Carboxylates are costly to pull out of water, and this site set a cluster of them beside a patch of nonpolar side chains. A binder had to accommodate both on one mostly helical surface. The target was a YafQ family toxin from a type II toxin-antitoxin system of Weissella, and the binder was a 122-residue nanobody.

Target sequence: MYEIKFSKRFLKDIDNLQFDFNLSQQEIRMAKNEIFDAVDMLAENGTLPAEYFDHELKERPWVGFNEFHVFSDLLVVYFRIDAKQRIRMVRIRNHSNLRQGEE

Starting nanobody: QVQLVESGGGSVQPGESLRLSCQASGRIYDLNSVAWYRQAPGKQRELVARIFRRGITNYGDSAWGRFTISRDNTRNTVYLQMTSLNVEDTAVYYCNGRRVSYGDVPLLIYYWGRGTQVTVSS

Predicted complex (target, then binder):
């Protein structure tokens, strides 16, 4: 089982889902459900089922981080430290923000 | 707070089946996952099965091929169907709920039932 840590930026991204991604209240609830279901699976298994499209990022600034998909355009970035049995939840982004770095 | 109540335990003979039920006081769908654990006398508590909200399941080694976890959201209940029971399945079976808490200090929150006794003896 993995210990889950949440960065301050991740928590801010969660709080700003409506404004950063123009989501309805229903879409916010669905996104949170999917994100935290994935976190629960990561805590249990350290990995995600294939439908999350979980993969390692290979470009700066995210080298060594993983991302998975929620809906078609939300991306959740995390970092796994197997030696410590720890996963850090880092960011929630869309494709445009992730590729451009910041937003 | 979520309260979990197990039922369906009892005494059976080897080879028989039992179905355990875990009912939640809140919506069981509000939990990220629900599991059955068991503890035999003198042993550590072990995972039997876990079902995640999306229906994905994990099984512990003791459950392999014999036990099935399922969820019925309309009845607000998680089941453990146990078949081909043997004496080594004798234990207290606990329902466990897990929720990922979102807040200032986010963490995994665990809810435990009081357990139901399963006894397998001839």
């Amino acid at each position: 089982m993995y210990e889950i840590k949440f960065s301050k930026r991740f928590l801010k991204d969660i709080d700003n889902l409506q404004f950063d991604f123009n989501l309805s209240q229903q879409e916010i609830r669905m996104a949170k459900n999917e994100i935290f279901d994935a976190v629960d699976m990561l805590a249990e298994n350290g990995t995600l089922p294939a439908e999350y499209f979980d993969h390692e990022l290979k470009e700066r600034p995210w080298v060594g981080f993983n991302e998975f998909h929620v809906f078609s355009d939300l991306l959740v970035v995390y970092f796994r430290i197997d030696a410590k049995q720890r996963i850090r939840m880092v960011r929630i982004r869309n494709h445009s923000n992730l590729r451009q770095g910041e937003e | 707070q979520v309260q979990l109540v197990e039922s369906g335990g009892g005494s059976v003979q080897p080879g028989e089946s039992l179905r355990l039920s875990c009912q939640a006081s809140g919506r069981i769908y509000d939990l990220n996952s629900v599991a059955w654990y068991r503890q035999a006398p003198g042993k550590q508590r072990e995972l039997v099965a876990r079902i995640f909200r999306r229906g994905i399941t994990n099984y512990g080694d003791s459950a392999w091929g014999r036990f099935t976890i399922s969820r019925d959201n309309t009845r607000n209940t998680v089941y453990l169907q146990m078949t081909s029971l043997n004496v080594e399945d004798t234990a207290v079976y606990y329902c466990n709920g897990r929720r990922v808490s979102y807040g200032d200090v986010p963490l995994l929150i665990y809810y435990w039932g009081r357990g139901t006794q399963v006894t397998v003896s001839s």

All structures and changes in binding were computed, and none was measured. Numbering is sequential along each chain and follows no antibody scheme. Every edit was made to the nanobody, on the best design so far, called the parent.

At the outset, the binding loops CDR1 and CDR2 faced the target's acidic stretch from Glu34 to Glu44, while CDR3 also reached its nonpolar patch around Phe6, Leu11 and Phe36.

## Design 1: p.Arg50Pro

Arg50 in CDR2 lay against target Glu44 and formed a salt bridge with it. The p.Arg50Pro variant was predicted to bind far worse. No reliable complex emerged. Proline removed the charge and may also have distorted the strand leading into the loop.

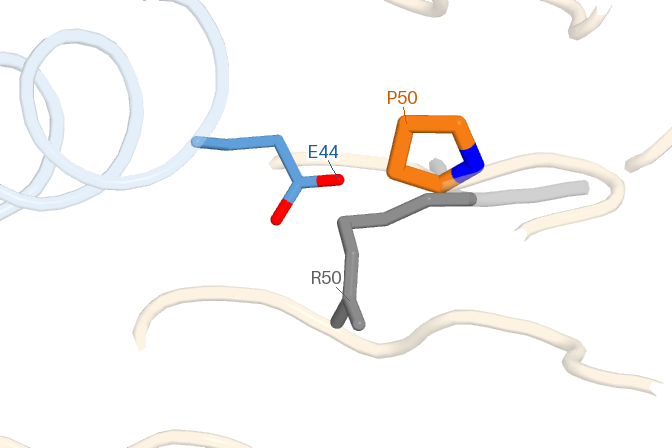
The p.Arg50Pro edit beside target Glu44, with the old side chain in gray, the new one in orange and the target in blue. The close-ups each come from a single predicted structure, whose polar contacts are dashed; the text follows the consensus of the predictions, so the two can differ.

## Design 2: p.Thr57Pro

Thr57 in CDR2 had no lasting contact with the target. When p.Thr57Pro was introduced, the modelled complex was tighter, and this design became the parent. Pro57 made no lasting contact either, and neighbouring Ile56 lost its packing against target Met41. The contacts did not explain the gain, though proline may have stiffened the loop.

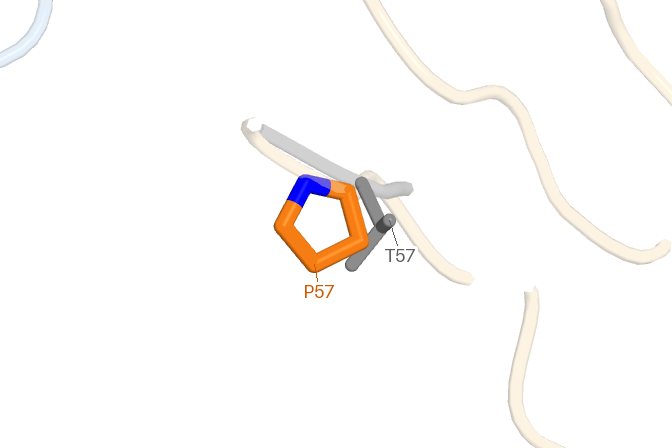
The p.Thr57Pro edit, with no target residue near enough to draw.

## Design 3: p.Arg54Gly

Arg54 in CDR2 paired with target Glu34 and both hydrogen-bonded to and rested on target Tyr52. Once p.Arg54Gly was introduced, the nanobody became a weaker binder in the prediction. Glycine kept none of these contacts, and binder Leu107 came off target Ile4. Losing a cation beside an acid probably contributed.

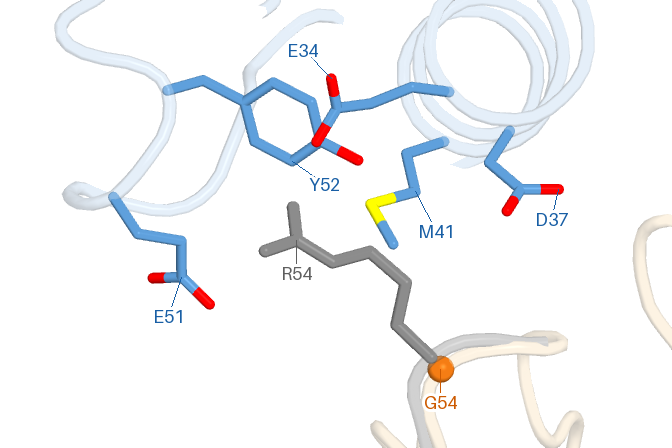
The p.Arg54Gly edit near target Glu34, Glu51 and Tyr52.

## Design 4: p.Val100Ile and p.Tyr102Gly

In CDR3, Val100 covered target Phe36, Val39 and Asp40, and Tyr102 leaned on the same phenylalanine. There was reason to expect that these edits together made binding much weaker. Ile100 retained target Phe36 and Val39, Gly102 held nothing consistently, and contacts shifted elsewhere in CDR2 and CDR3. The missing aromatic ring was a plausible cause, but neither edit was tested alone.

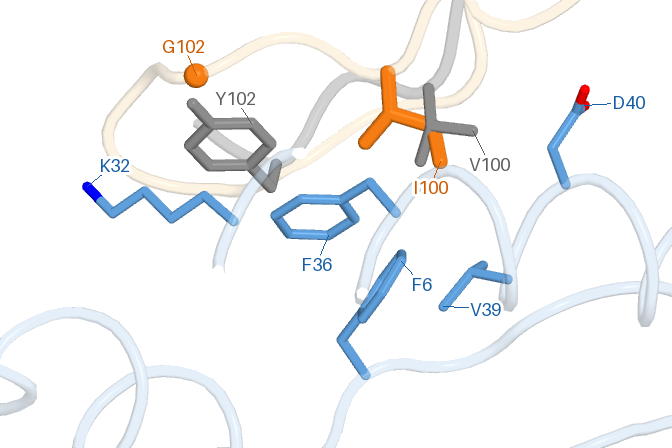
The p.Val100Ile and p.Tyr102Gly edits near target Phe36, Val39 and Asp40.

## Design 5: p.Arg53Tyr and p.Tyr102Ile

Arg53 in CDR2 lay along target Asn33 and Asp37, forming a salt bridge with the latter, while Tyr102 touched target Phe36. The double variant was predicted to bind far worse. Its placement was too uncertain to read contacts from. Loss of the charge, the ring at 102 or both could have been responsible.

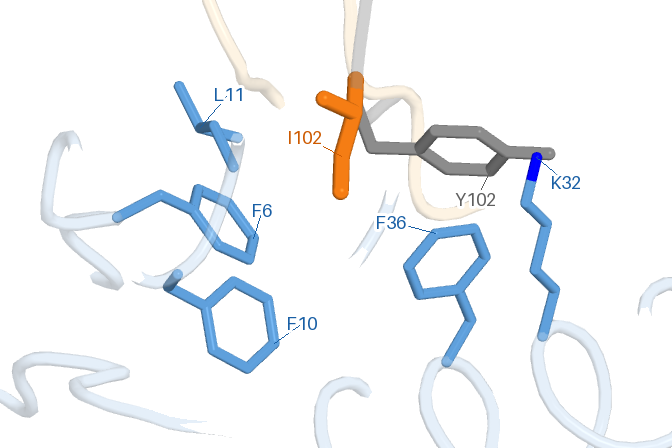
The p.Tyr102Ile edit near target Phe6, Leu11 and Phe36.

## Design 6: p.Arg98Gly and p.Tyr110Phe

Arg98 in CDR3 bridged target Asp40 and Glu44 and hydrogen-bonded to the Asp40 backbone, whereas Tyr110 only grazed target Met1. When both edits were introduced, the computed complex was much weaker. No dependable pose remained. The arginine's richer contacts made its removal the likelier cause, although the pairing left that unproven.

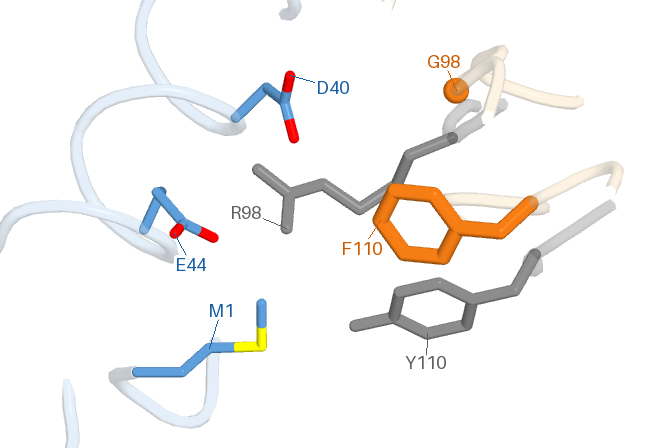
The p.Arg98Gly and p.Tyr110Phe edits with target Met1, Asp40 and Glu44.

## Design 7: p.Arg53Asn and p.Val100Arg

Arg53 paired with target Asp37, and Val100 sat on target Phe36, Val39 and Asp40. With both replaced, the nanobody was expected to become a much weaker binder. It could not be placed with confidence. Asparagine could not supply a salt bridge, and arginine at 100 may have forced a long, charged group into a mostly nonpolar space.

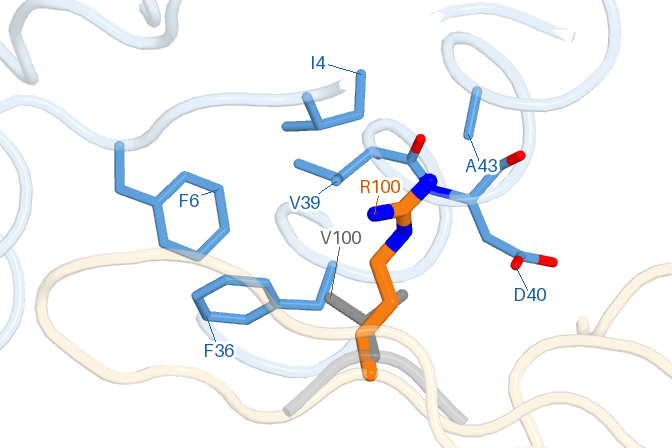
The p.Val100Arg edit, laid onto the parent's pose, near target Phe36, Val39 and Asp40.

## Design 8: p.Arg53Ser and p.Tyr102Phe

Arg53 met target Asn33 and Asp37, and Tyr102 met target Phe36. There was reason to expect that this pair of edits weakened binding greatly. The variant had no trustworthy pose. Because phenylalanine preserved the ring, suspicion fell on the lost charge, but a role for the tyrosine hydroxyl could not be excluded.

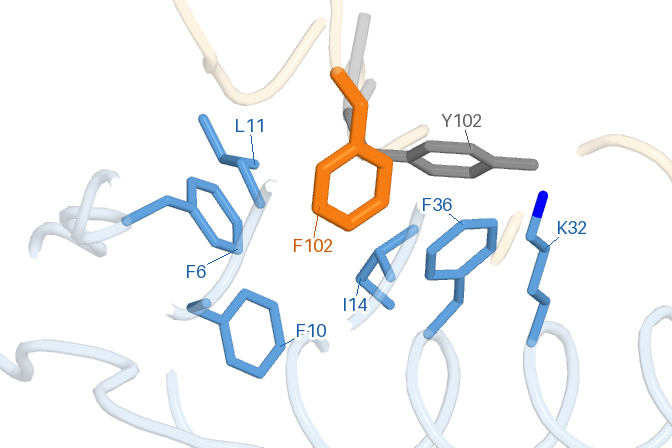
The p.Tyr102Phe edit among target Phe6, Leu11, Ile14 and Phe36.

## Design 9: p.Tyr29Phe and p.Arg54Lys

Tyr29 in CDR1 brushed target Asn33, and Arg54 engaged target Glu34 and Tyr52. The variant carrying both edits was predicted to bind better and became the parent. Phe29 had no persistent contact, while Lys54 kept the salt bridge to target Glu34 without the hydrogen bond to Tyr52. Charge therefore seemed the useful feature at 54, though the contacts did not reveal why the pair helped.

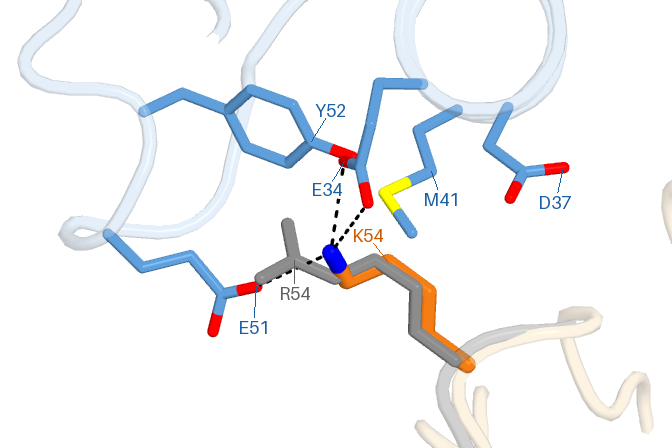
The p.Arg54Lys edit near target Glu34, Glu51 and Tyr52.

## Design 10: p.Leu108Trp

Leu108 in CDR3 only skimmed target Met1 and Ala43. When p.Leu108Trp was introduced, the modelled complex was far weaker. Trp108 pressed against target Val39 and Asp40, which binder Val100 no longer covered, and binder Arg98 lost its backbone hydrogen bond. Despite new contacts elsewhere, the bulky indole seemed to crowd out its neighbours.

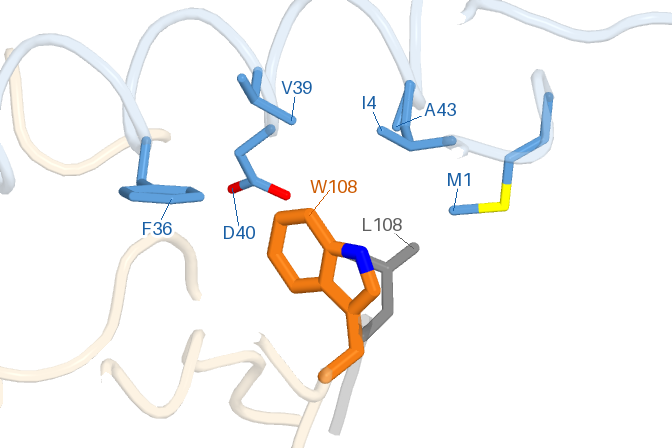
The p.Leu108Trp edit near target Met1, Val39, Asp40 and Ala43.

## Design 11: p.Asn32Gly and p.Asn58Arg

Asn32 in CDR1 hydrogen-bonded to target Asp37 and rested on Asp40, while Asn58 in CDR2 hydrogen-bonded to target Asn45. Once both were replaced, the nanobody became a far weaker binder by prediction. Gly32 scarcely reached its former partners. Arg58 kept the bond to target Asn45 and added a salt bridge to Glu44. That ion pair apparently could not offset the loss at 32, or carried a cost of its own.

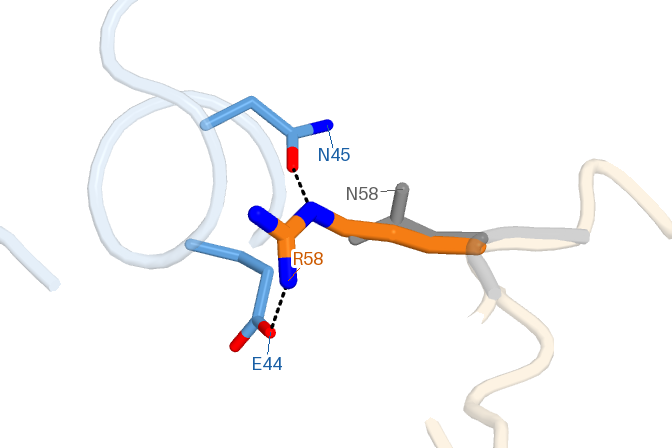
The p.Asn58Arg edit beside target Glu44 and Asn45.

## Design 12: p.Ser33Ile and p.Arg53Asn

Ser33 in CDR1 hydrogen-bonded to target Asp40, and Arg53 paired with target Asp37. There was reason to expect that the edits made binding much weaker. No credible arrangement of the complex resulted. Each edit removed a partner for a carboxylate, which may have left those charges costly to bury.

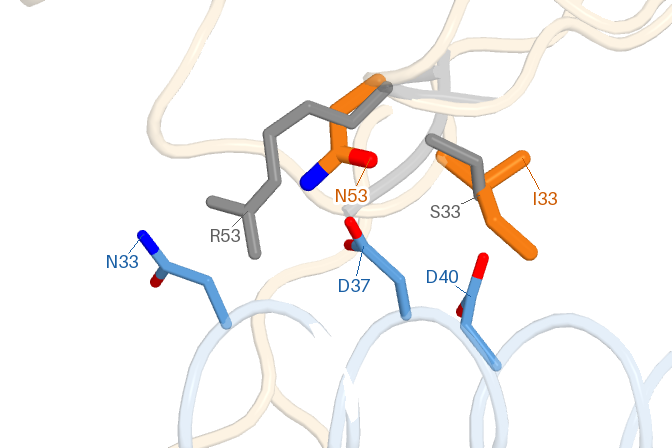
The p.Ser33Ile and p.Arg53Asn edits, laid onto the parent's pose, with target Asn33, Asp37 and Asp40.

## Design 13: p.Arg98Glu

Arg98 formed salt bridges with target Asp40 and Glu44. The p.Arg98Glu variant was predicted to bind far worse. Its position on the target was unresolved. Charge reversal probably turned attraction into repulsion, and together with design 6 it suggested a need for positive charge here.

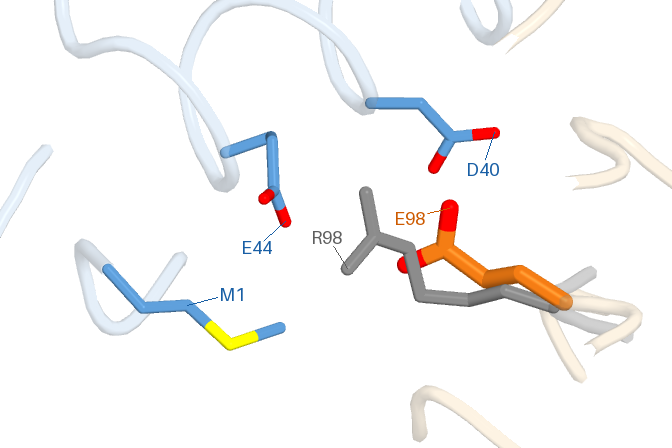
The p.Arg98Glu edit with target Met1, Asp40 and Glu44.

## Design 14: p.Arg53Lys

Arg53 lay against target Asn33 as well as pairing with Asp37. When p.Arg53Lys was introduced, the computed complex was weaker. Lys53 preserved the salt bridge but no longer covered target Asn33, and binder Asn58 gained a hydrogen bond to target Glu44. Charge alone seemed insufficient, perhaps because the broad, flat guanidinium fitted this surface better than an amine.

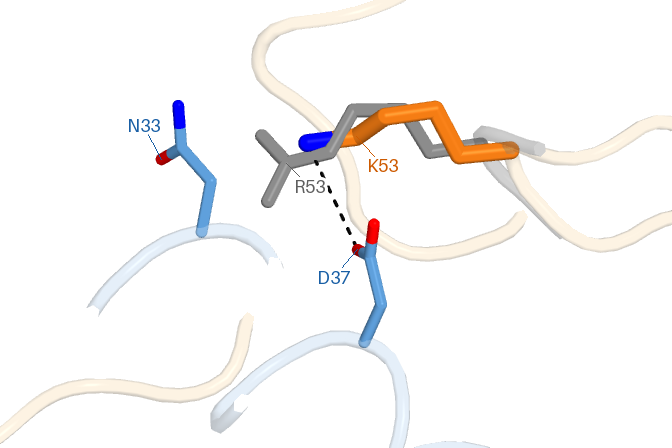
The p.Arg53Lys edit beside target Asn33 and Asp37.

## Design 15: p.Leu107Pro and p.Leu108Phe

Leu107 in CDR3 rested on the target's strand residues Ile4 and Phe6, while Leu108 hardly reached target Met1 and Ala43. Once both edits were introduced, the nanobody became a tighter binder in the model and took over as parent. Pro107 kept the strand contacts, and Phe108 settled against target Met1, Ile4, Asp40 and Ala43. Binder Val100 gained target Phe6, although binder Arg98 lost its backbone hydrogen bond. The phenyl ring probably filled spare room, and proline may have steadied the loop.

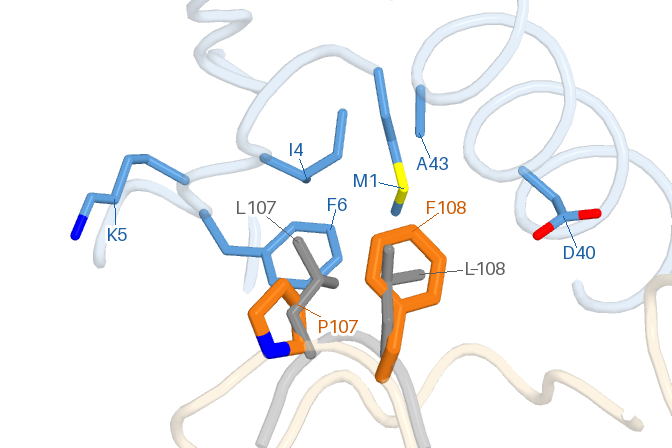
The p.Leu107Pro and p.Leu108Phe edits near target Met1, Ile4, Phe6, Asp40 and Ala43.

## Design 16: p.Lys54Arg and p.Gly55Asn

In this parent, Lys54 paired with target Glu34 and Glu51 and touched Tyr52, while Gly55 had no stable contact. There was reason to expect that these edits made binding weaker. Arg54 kept the lysine's contacts and added a hydrogen bond to target Tyr52, and Asn55 found no partner. The contacts did not account for the decline, but the turn may have needed glycine's flexibility.

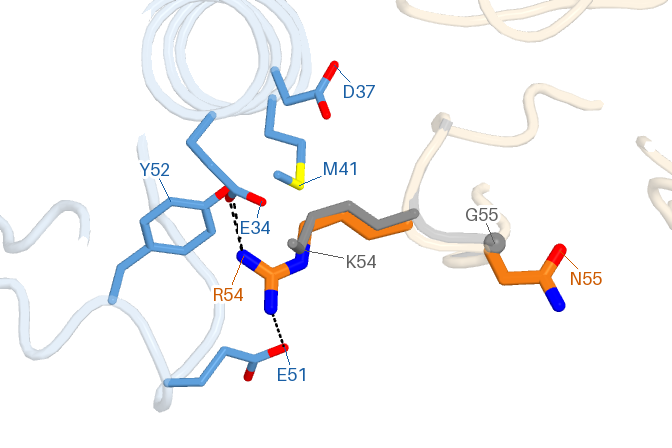
The p.Lys54Arg and p.Gly55Asn edits near target Glu34, Glu51 and Tyr52.

## Design 17: p.Phe108Gln

Phe108 nestled among target Met1, Ile4, Asp40 and Ala43. The p.Phe108Gln variant was predicted to bind worse. Gln108 made only glancing contact with the target's N-terminal residues and Ala43. This single edit supported a role for the ring, whose packing a flexible, polar side chain apparently could not reproduce.

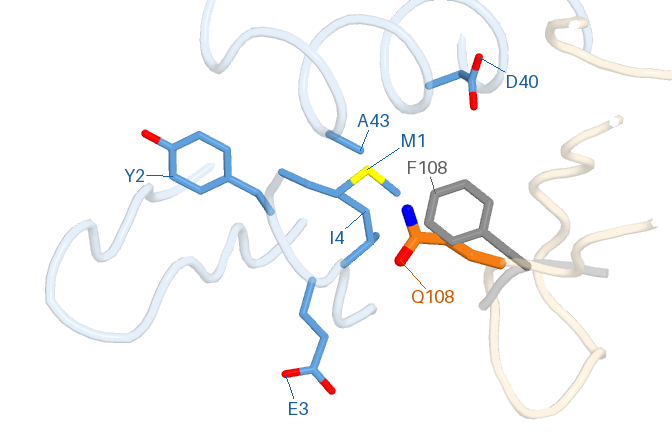
The p.Phe108Gln edit near target Met1, Ile4, Asp40 and Ala43.

## Design 18: p.Ser33Ala and p.Phe108Met

Ser33 hydrogen-bonded to target Asp40, and Phe108 spanned target Met1, Ile4, Asp40 and Ala43. When both edits were introduced, the predicted complex was far weaker. Ala33 merely brushed target Asp40, and Met108 held only target Met1, although binder Lys54 gained contact with target Asp37. The lost hydroxyl and the reduced packing may both have mattered.

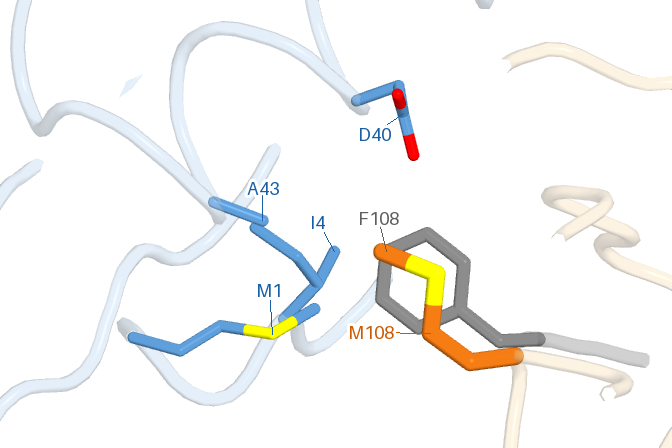
The p.Phe108Met edit with target Met1, Ile4, Asp40 and Ala43.

## Design 19: p.Arg50Pro and p.Tyr102Trp

Arg50 paired with target Glu44, and Tyr102 now lay among target Phe6, Leu11, Ile14 and Phe36. With these edits, the nanobody was expected to become a much weaker binder. No convincing pose was obtained. Since p.Arg50Pro alone had done the same in design 1, little could be inferred about tryptophan.

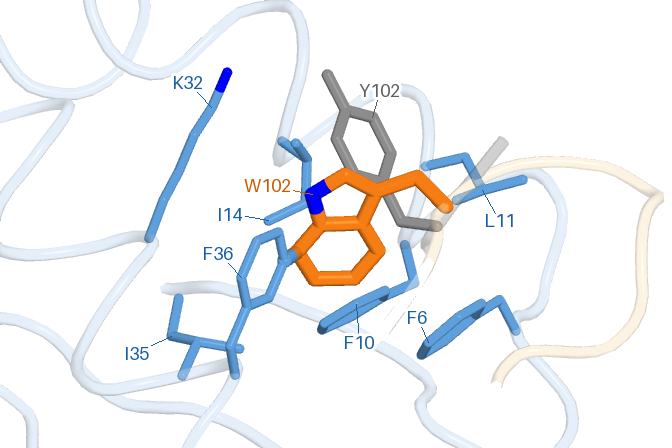
The p.Tyr102Trp edit among target Phe6, Leu11, Ile14 and Phe36.

## The resulting nanobody

Design 15 was the best overall, with a confidently modelled interface and predicted binding far better than the start. It carried p.Tyr29Phe, p.Arg54Lys, p.Thr57Pro, p.Leu107Pro and p.Leu108Phe.

Final sequence: QVQLVESGGGSVQPGESLRLSCQASGRIFDLNSVAWYRQAPGKQRELVARIFRKGIPNYGDSAWGRFTISRDNTRNTVYLQMTSLNVEDTAVYYCNGRRVSYGDVPPFIYYWGRGTQVTVSS

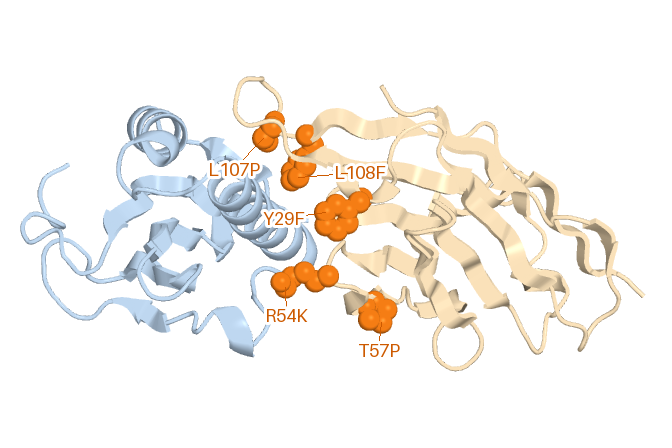
The whole final complex, with the target in pale blue, the nanobody in pale orange and the side chains that differ from the start as orange spheres.

Against the target's acids, the predictions favored well-placed cations: binder Arg98 for target Asp40 and Glu44, Arg50 for target Glu44, Arg53 for target Asp37, and Lys54 for target Glu34 and Glu51. Arginine was preferred at 53, whereas lysine served at 54. The binder's small polar Asn32, Ser33 and Asn58 supplied hydrogen bonds, though each was edited only in combination.

For the nonpolar patch, the favored design used binder Val100, Tyr102, Pro107 and Phe108. The evidence was clearest at 108, where phenylalanine appeared to fill the space and tryptophan to overfill it. In CDR2, the untested Phe52 and Ile56 added packing, and proline was favored at 57 without any lasting target contact.

The predictions argued against removing or reversing the positive charges, putting proline at 50, or trimming contact residues to glycine. They favored a binder that gave each covered carboxylate a partner and met the adjacent nonpolar surface with side chains sized to fit.